Designing a nanobody against an Escherichia coli HicB family protein

Target sequence: MMKTRLLISQASNIITIKGQPAAVTFEADINAFRGKFLNVNGYCDFVATSIEALYREGESALDEWMADCEEDGIALFVKKSKNA

Starting nanobody (VHH): QVQLQESGGGLVAAGGSLRLSCAASGNVSSIKYVGWYRQAPGKERELVASISSLGTEIYADSVKGRFTISRDNAKNTVYLAMASLKPEDTAVYYCAASVRRYISVPIFSEEWYSYWGQGTQVTVSS

Backbone model:
Amino acid sequence: MMKTRLLISQASNIITIKGQPAAVTFEADINAFRGKFLNVNGYCDFVATSIEALYREGESALDEWMADCEEDGIALFVKKSKNA
Amino acid sequence: QVQLQESGGGLVAAGGSLRLSCAASGNVSSIKYVGWYRQAPGKERELVASISSLGTEIYADSVKGRFTISRDNAKNTVYLAMASLKPEDTAVYYCAASVRRYISVPIFSEEWYSYWGQGTQVTVSS
């Protein structure tokens, strides 16, 4: 057994949902996959017990997060300041 | 605003079963997520189980296979069925509800939930 050199591409841990990248990790404490959208203001996280379900939960989470941001007047995505 | 009321706690012998209920009232149509947490004396509050608006059930590893979360939308009630109870399950169990996603906090953090019940004691004797 040797796990030290097993290459798992970091890019293989990224999924795309409605054009937005999300990092995927396995959370052993809850025995589930956790997705985290990478390019949002704050957190838009989701969990599921299969990759297929993770896509569905992620789409729902992003839709709800975008609706909440619009309602609260918050910018959806991280942007660089041009006049910093 | 949302009010949450837990019930169903009590004393049970090891190996026994209990079913907790979390009845929601008030603006219940705004509830997006419901979770069960527990806190044993001298320990941090920890996630036990949660159910999403799409029905995805998430369990802590320590309770998987023994506990089942479910909901009855007609009664605005979420249940935690606990089987094969162990003394280690002894804790105050809390129901929590999120009525909107907080953009600046992680999912399932204590700050992510807008409303909390008062807790119900579960005691498992050996």
């Amino acid at each position: 057994m040797m796990k030290t050199r097993l290459l798992i591409s970091q890019a293989s841990n990224i999924i795309t949902i409605k054009g937005q990248p999300a990092a995927v990790t396995f959370e052993a404490d809850i025995n589930a996959f956790r997705g985290k959208f990478l390019n949002v203001n704050g957190y838009c996280d989701f969990v599921a017990t299969s990759i297929e379900a993770l896509y569905r939960e992620g789409e729902s989470a992003l839709d709800e997060w975008m609706a909440d941001c619009e309602e609260d007047g918050i910018a959806l995505f991280v942007k660089k300041s041009k006049n910093a | 605003q949302v009010q949450l009321q837990e019930s169903g706690g009590g004393l049970v012998a090891a190996g026994g079963s209990l079913r907790l209920s979390c009845a929601a009232s008030g603006n219940v149509s705004s509830i997006k997520y419901v979770g069960w947490y527990r806190q044993a004396p001298g320990k941090e509050r920890e996630l036990v189980a949660s159910i999403s608006s799409l029905g995805t059930e998430i369990y802590a590893d320590s309770v998987k296979g023994r506990f089942t979360i479910s909901r009855d939308n007609a009664k605005n009630t979420v249940y935690l069925a606990m089987a094969s109870l162990k003394p280690e399950d002894t804790a105050v169990y809390y129901c929590a509800a999120s009525v909107r996603r907080y953009i600046s906090v992680p999912i399932f953090s204590e700050e992510w939930y807008s409303y909390w019940g008062q807790g119900t004691q579960v005691t498992v004797s050996s």

The site combined a target helix carrying E57, S60, A61, E64, W65 and D68 with strands and loops carrying I30, R34, Y43, D45 and V47. Initially, the binder's CDR2 met E57 and its surroundings, while CDR3 touched R34 and V47. All structures and binding effects here came from computation, not experiment. Numbering runs sequentially along each chain, without an antibody scheme. Each variant was built on the best design so far, the current lead, and mutations always refer to the binder.

1. Let's talk about S53R with R100Y, which left predicted binding about unchanged. S53 in CDR2 had only grazed target S60 and E64, and R100 in CDR3 had grazed target D68. The variant could not be placed reliably, so its contacts offered no explanation, and the starting design remained the lead.

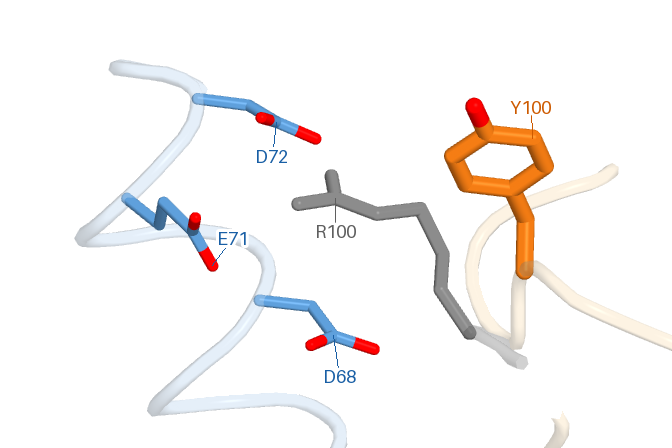
R100Y near target D68, E71 and D72, with the old side chain gray, the new one orange and target residues blue. Only one of the repeated predictions is pictured each time, with dashes for its possible hydrogen bonds; only those that persist from model to model count as bonds in the text.

2. The binder bearing Y33M and V105F was predicted to bind better than the current lead, and replaced it. Position 33 in CDR1 made no consistent contact either way, while F105 in CDR3 brushed target Y43, which valine had not. Binder R101 also gained contact with target E64, and binder Y102 with target W65 and C69. The loop may have settled better against the helix, but neither mutation could be credited alone.

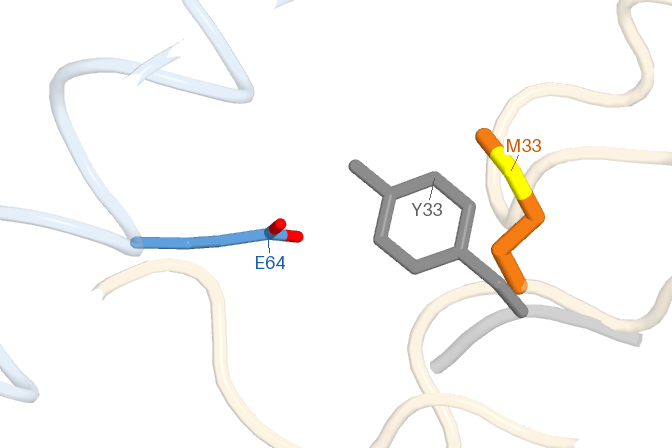
Y33M, shown with target E64.

3. For R101L, predicted binding was lower, and the lead stood. This CDR3 arginine had formed a salt bridge with target E64, hydrogen-bonded to the target's D45 backbone and lain against A61 and W65. Leucine kept only contact with E64 and a backbone hydrogen bond to D68. In this pose, arginine's reach and charge apparently mattered.

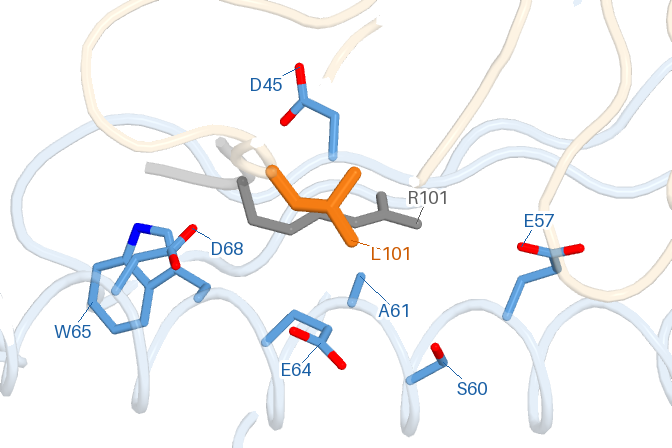
R101L among target D45, A61, E64, W65 and D68.

4. Next came V99L, R101L, I107W and S114D, all in CDR3, which together improved predicted binding and were carried forward. L101 lay against target S60, A61 and E64, its backbone bonding to E64. Binder K32 now supplied a salt bridge to E64, perhaps compensating for the lost arginine, and binder Y102 gained target C44 and A61. W107 met target E27 and R34 in place of D45, while position 99 stayed marginal and 114 made no lasting contact. A mutation unfavorable alone was thus acceptable in combination.

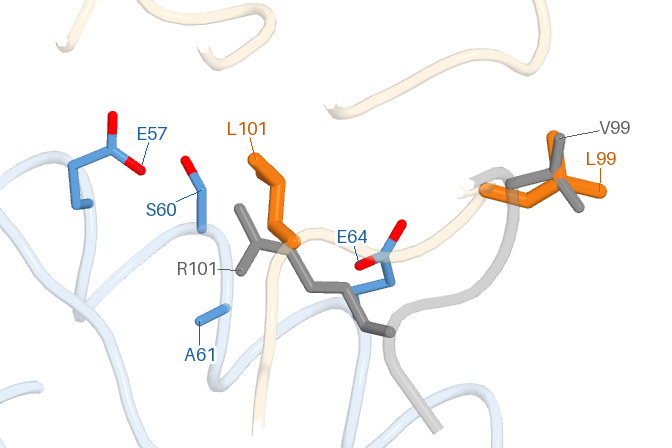
R101L and V99L near target S60, A61 and E64, with the old binder laid onto the new pose.

5. The binder bearing L54V was predicted to bind far worse than the current lead and was dropped. L54 in CDR2 had rested against target E57. Shorter, β-branched valine may have fitted poorly there, but no reliable pose emerged to confirm this.

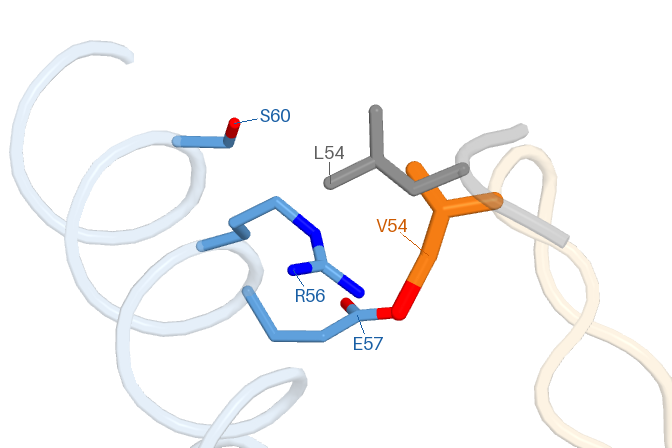
L54V beside target R56, E57 and S60.

6. For M33W, predicted binding was far higher, giving a new lead. Methionine had made no consistent contact, whereas tryptophan reached target V47. Binder I103 also gained V47, and binder Y102 gained a backbone hydrogen bond to target E64. The broad indole ring probably completed a hydrophobic cluster around the target's valine.

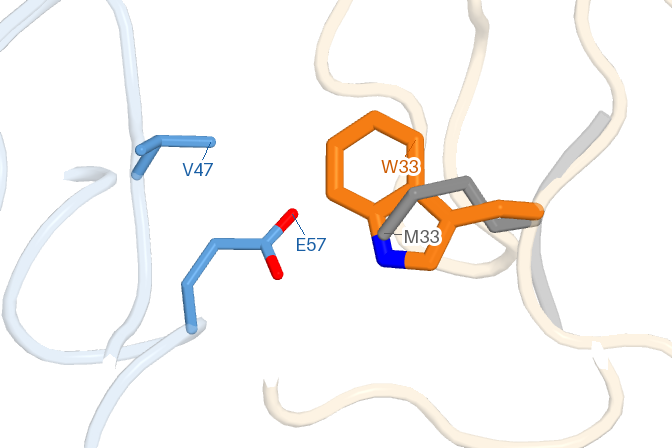
M33W beside target V47 and E57.

7. Consider L54I, L101F, Y102G and F108Y, which sharply weakened predicted binding and were discarded. Binder Y102 had spanned target C44, A61, E64, W65 and D68, and binder F108 had covered target I30 and V47. Binder L54 and L101 had touched target E57 and S60, respectively. Removing the tyrosine ring was a plausible cause, but the pose was uncertain and no mutation was isolated.

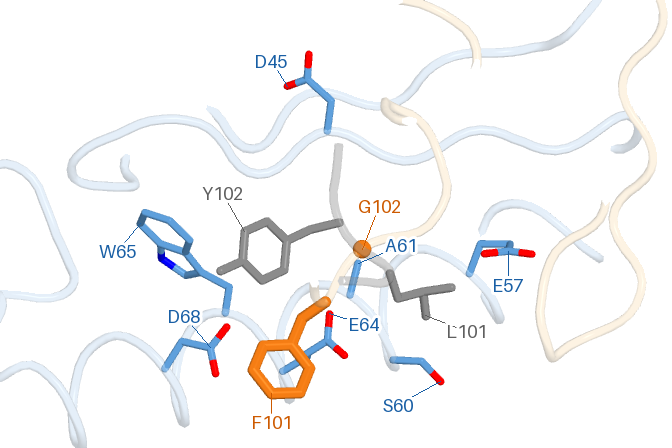
Y102G and L101F near target S60, A61, E64, W65 and D68, with the variant laid onto the earlier design's pose.

8. The binder bearing W107I was predicted to bind better and became the current lead. Tryptophan had touched target E27 and R34 and hydrogen-bonded to D45; the restored isoleucine simply lay against R34 and D45. Binder F105 gained target R34, and binder framework D61 formed a backbone hydrogen bond with target D29. The smaller side chain may have let its neighbors seat more closely.

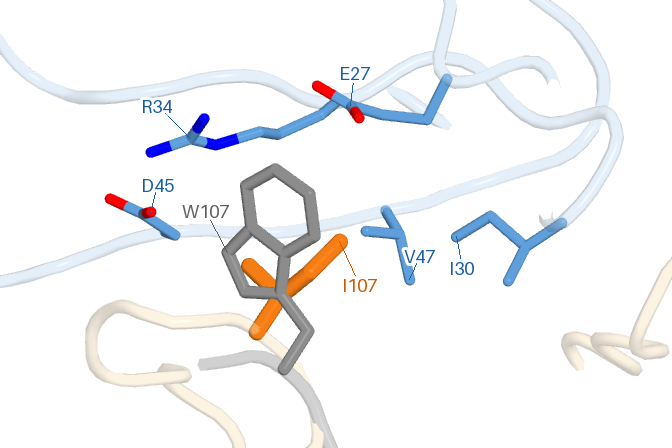
W107I near target E27, R34 and D45.

9. For T56V in CDR2, predicted binding was lower, so threonine stayed. Valine, similar in shape, kept the contacts with target A48 and E57 but could not hydrogen-bond to E57. This pointed to the hydroxyl as the useful feature.

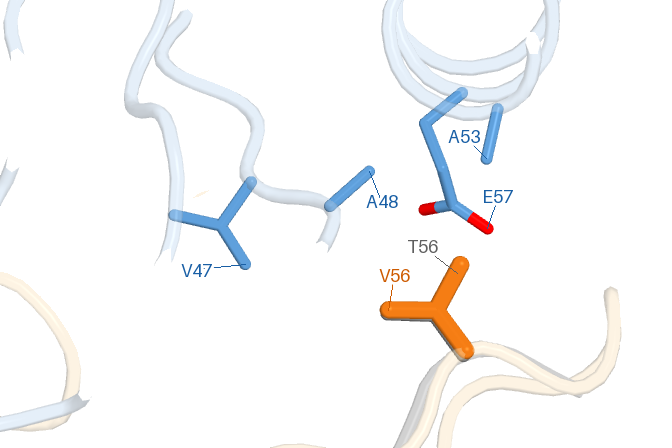
T56V beside target A48 and E57.

10. Let's turn to L99P, L101R, I107F and W112Y, which greatly reduced predicted binding and were not kept. R101 gained a salt bridge to target E57 and a hydrogen bond to S60, but binder K32 lost its bridge to target E64. F107 retained target R34 without D45, while positions 99 and 112 remained peripheral. Proline might also have constrained the loop, though the effects could not be separated.

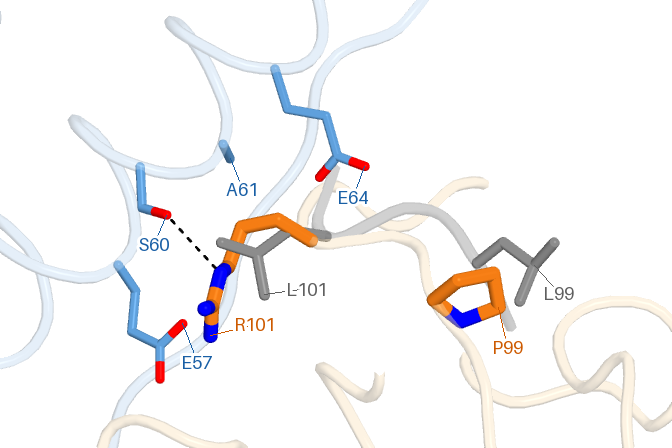
L101R and L99P near target E57, S60, A61 and E64.

11. The binder bearing W33K was predicted to bind far worse than the current lead, which stood. Lysine lost tryptophan's contact with target V47. Binder I103 lost V47 too, and binder F105 left target R34 and Y43. Like methionine, this flexible chain seemed unable to support the cluster as tryptophan had.

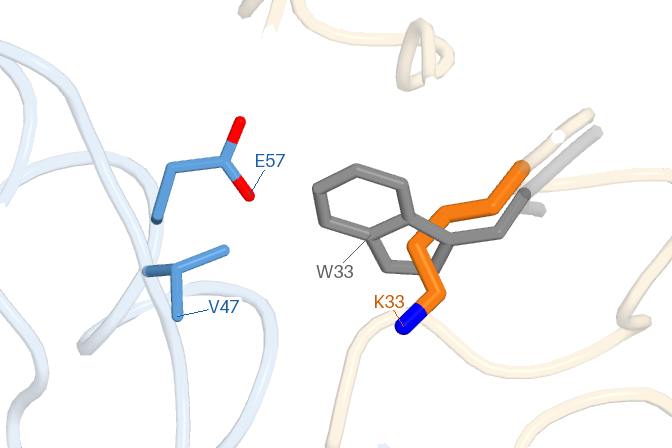
W33K beside target V47 and E57.

12. For L101R with F105V, predicted binding was far lower, and both were dropped. Arginine added a salt bridge with target E64 and a hydrogen bond to S60, but valine lost phenylalanine's hold on target R34 and Y43. Binder T56 also lost its packing against target E57. The new polar bonds apparently could not offset these losses.

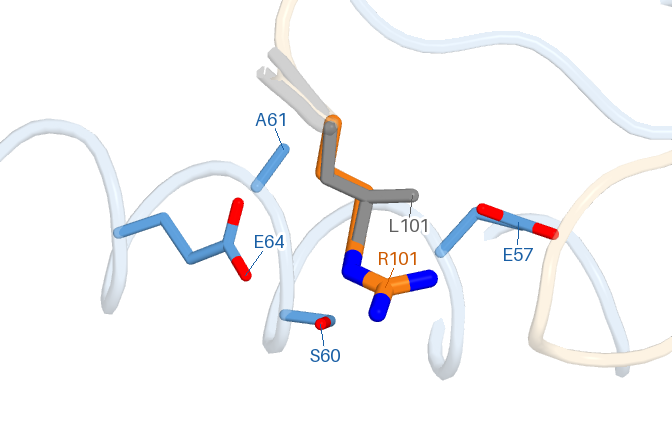
L101R near target E57, S60, A61 and E64.

13. Take F105M, which weakened predicted binding and left the lead in place. Methionine still touched target R34 and Y43, so the contacts alone did not explain the drop. A flat, rigid ring may suit arginine and tyrosine neighbors better than a flexible chain does.

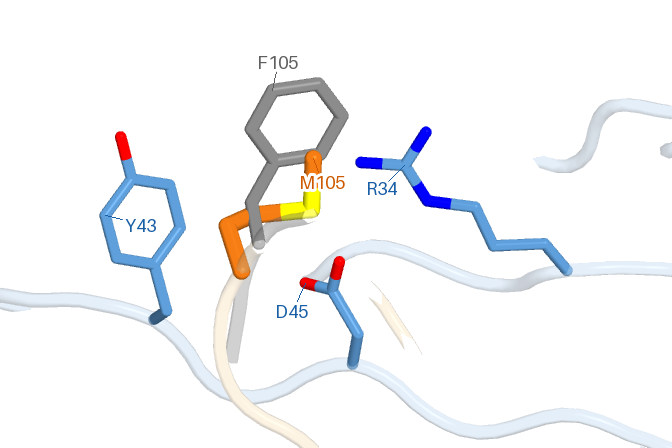
F105M beside target R34, Y43 and D45.

14. The binder bearing Y59I, L99T, F105M and F108W was predicted to bind far worse and was set aside. This time M105 lost target R34 and Y43, while W108 kept target I30 and V47. Positions 59 in CDR2 and 99 only skimmed the target before and after. The loss at 105 probably contributed, though the other mutations might have too.

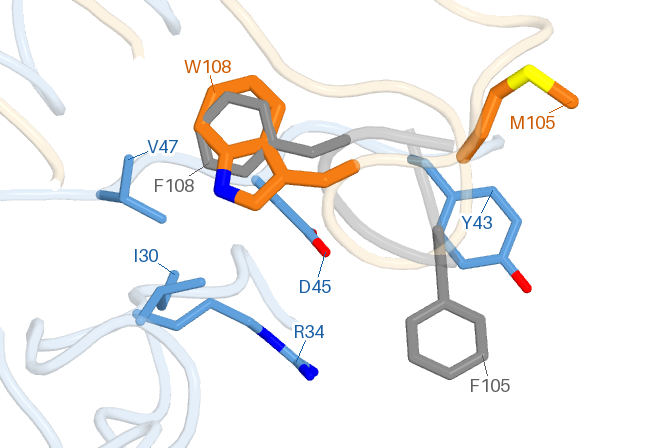
F108W and F105M near target I30, R34, Y43 and V47.

15. For K32R, S52I, L54F and I107V, predicted binding was far lower, and the lead stood. The pose shifted: R32 traded the salt bridge with target E64 for R34 and V47, and V107 left target R34 and D45. I52 and F54 abandoned target E57, the former for Y43 and the latter for A23, V24, T25 and K36. Losing serine's hydrogen bond to E57 may have helped unseat CDR2.

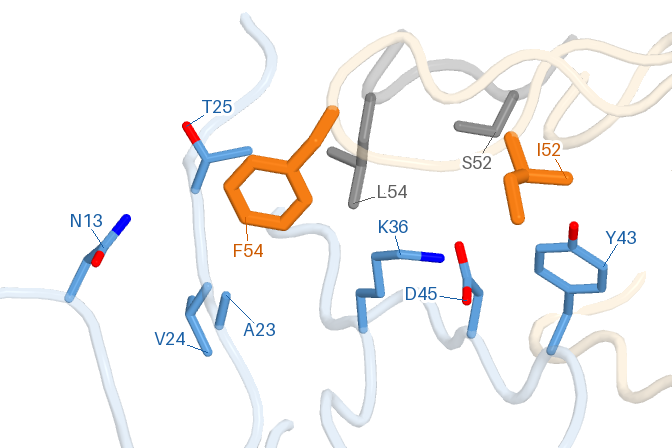
L54F and S52I near target A23, V24, T25, K36 and Y43, with the old binder laid onto the new pose.

16. Now consider L99D with Y102F, which reduced predicted binding and were not retained. F102 still covered target C44, A61, E64 and W65 but lost D68, including tyrosine's hydrogen bond to it. D99, like leucine, only grazed target E64, but brought a negative charge near it. Either change could have been responsible.

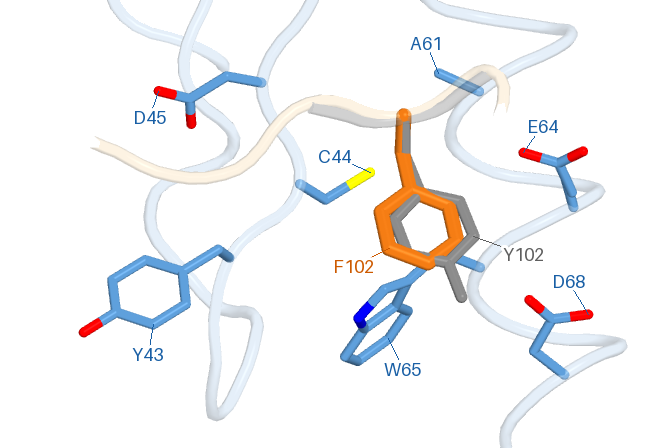
Y102F among target C44, A61, E64, W65 and D68.

17. The binder bearing F108R was predicted to bind far worse than the current lead and was dropped. Arginine formed a salt bridge with target D29 but gave up I30 and V47. Binder F105 and I107 also lost their packing against target R34. The charge pair seemed a poor exchange for hydrophobic cover.

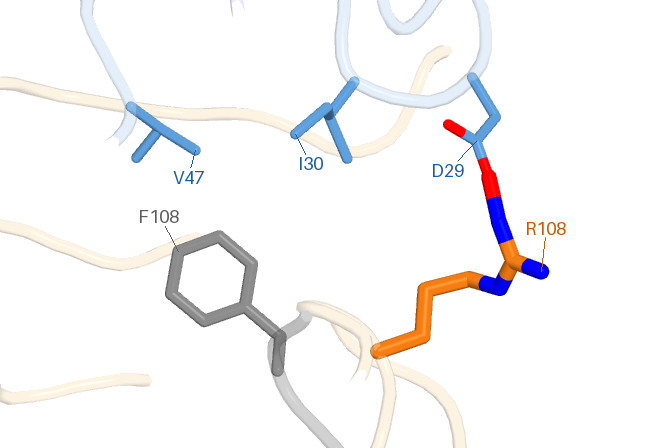
F108R near target D29, I30 and V47.

18. For Y102D, predicted binding was far lower, so tyrosine stayed. Aspartate kept contact with target C44 but lost the ring's broad hold on the helix and the hydrogen bond to D68. It also sat close to the like-charged target E64, so lost packing and repulsion probably acted together.

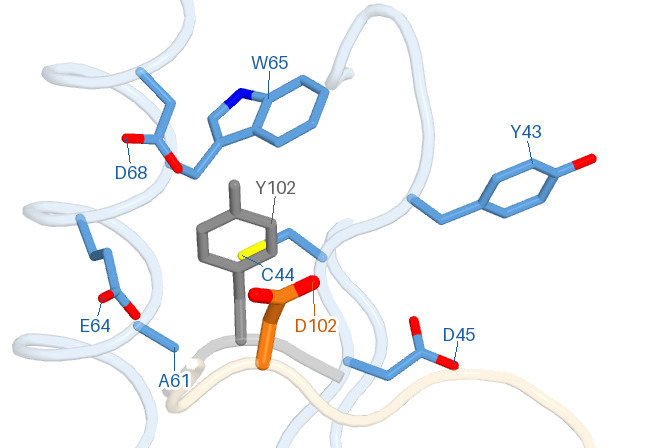
Y102D among target C44, A61, E64, W65 and D68.

The best design overall was variant 8, which differed from the start by Y33W, V99L, R101L, V105F and S114D. It was predicted to bind far better than the start, with a confidently modelled interface.

Final sequence: QVQLQESGGGLVAAGGSLRLSCAASGNVSSIKWVGWYRQAPGKERELVASISSLGTEIYADSVKGRFTISRDNAKNTVYLAMASLKPEDTAVYYCAASLRLYISFPIFSEEWYDYWGQGTQVTVSS

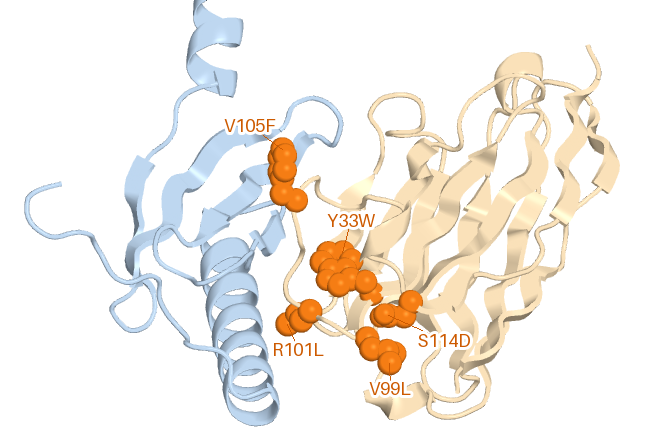
The final complex, with the target pale blue, the binder pale orange and side chains that differ from the start as orange spheres.

The predictions favored hydrophobic cover over target V47 and I30, supplied by binder W33, I58, I103 and F108, with tryptophan at 33 the clearest single gain. Against target R34 and Y43 they favored an aromatic ring at binder 105, beside isoleucine rather than tryptophan at 107. Along the helix they favored binder Y102, its ring against the target and its hydroxyl available to D68. The best design also paired binder K32 with target E64 and surrounded target E57 with the binder's L54 and the hydroxyls of S52 and T56. The choice at 101 depended on context, and the contributions of 99 and 114 were never isolated.

The predictions disfavored lysine at 33, arginine at 108, aspartate at 102, methionine at 105, and valine at 54 or 56. Although the site was acidic, new salt bridges did not rescue predicted binding in variants that lost hydrophobic packing.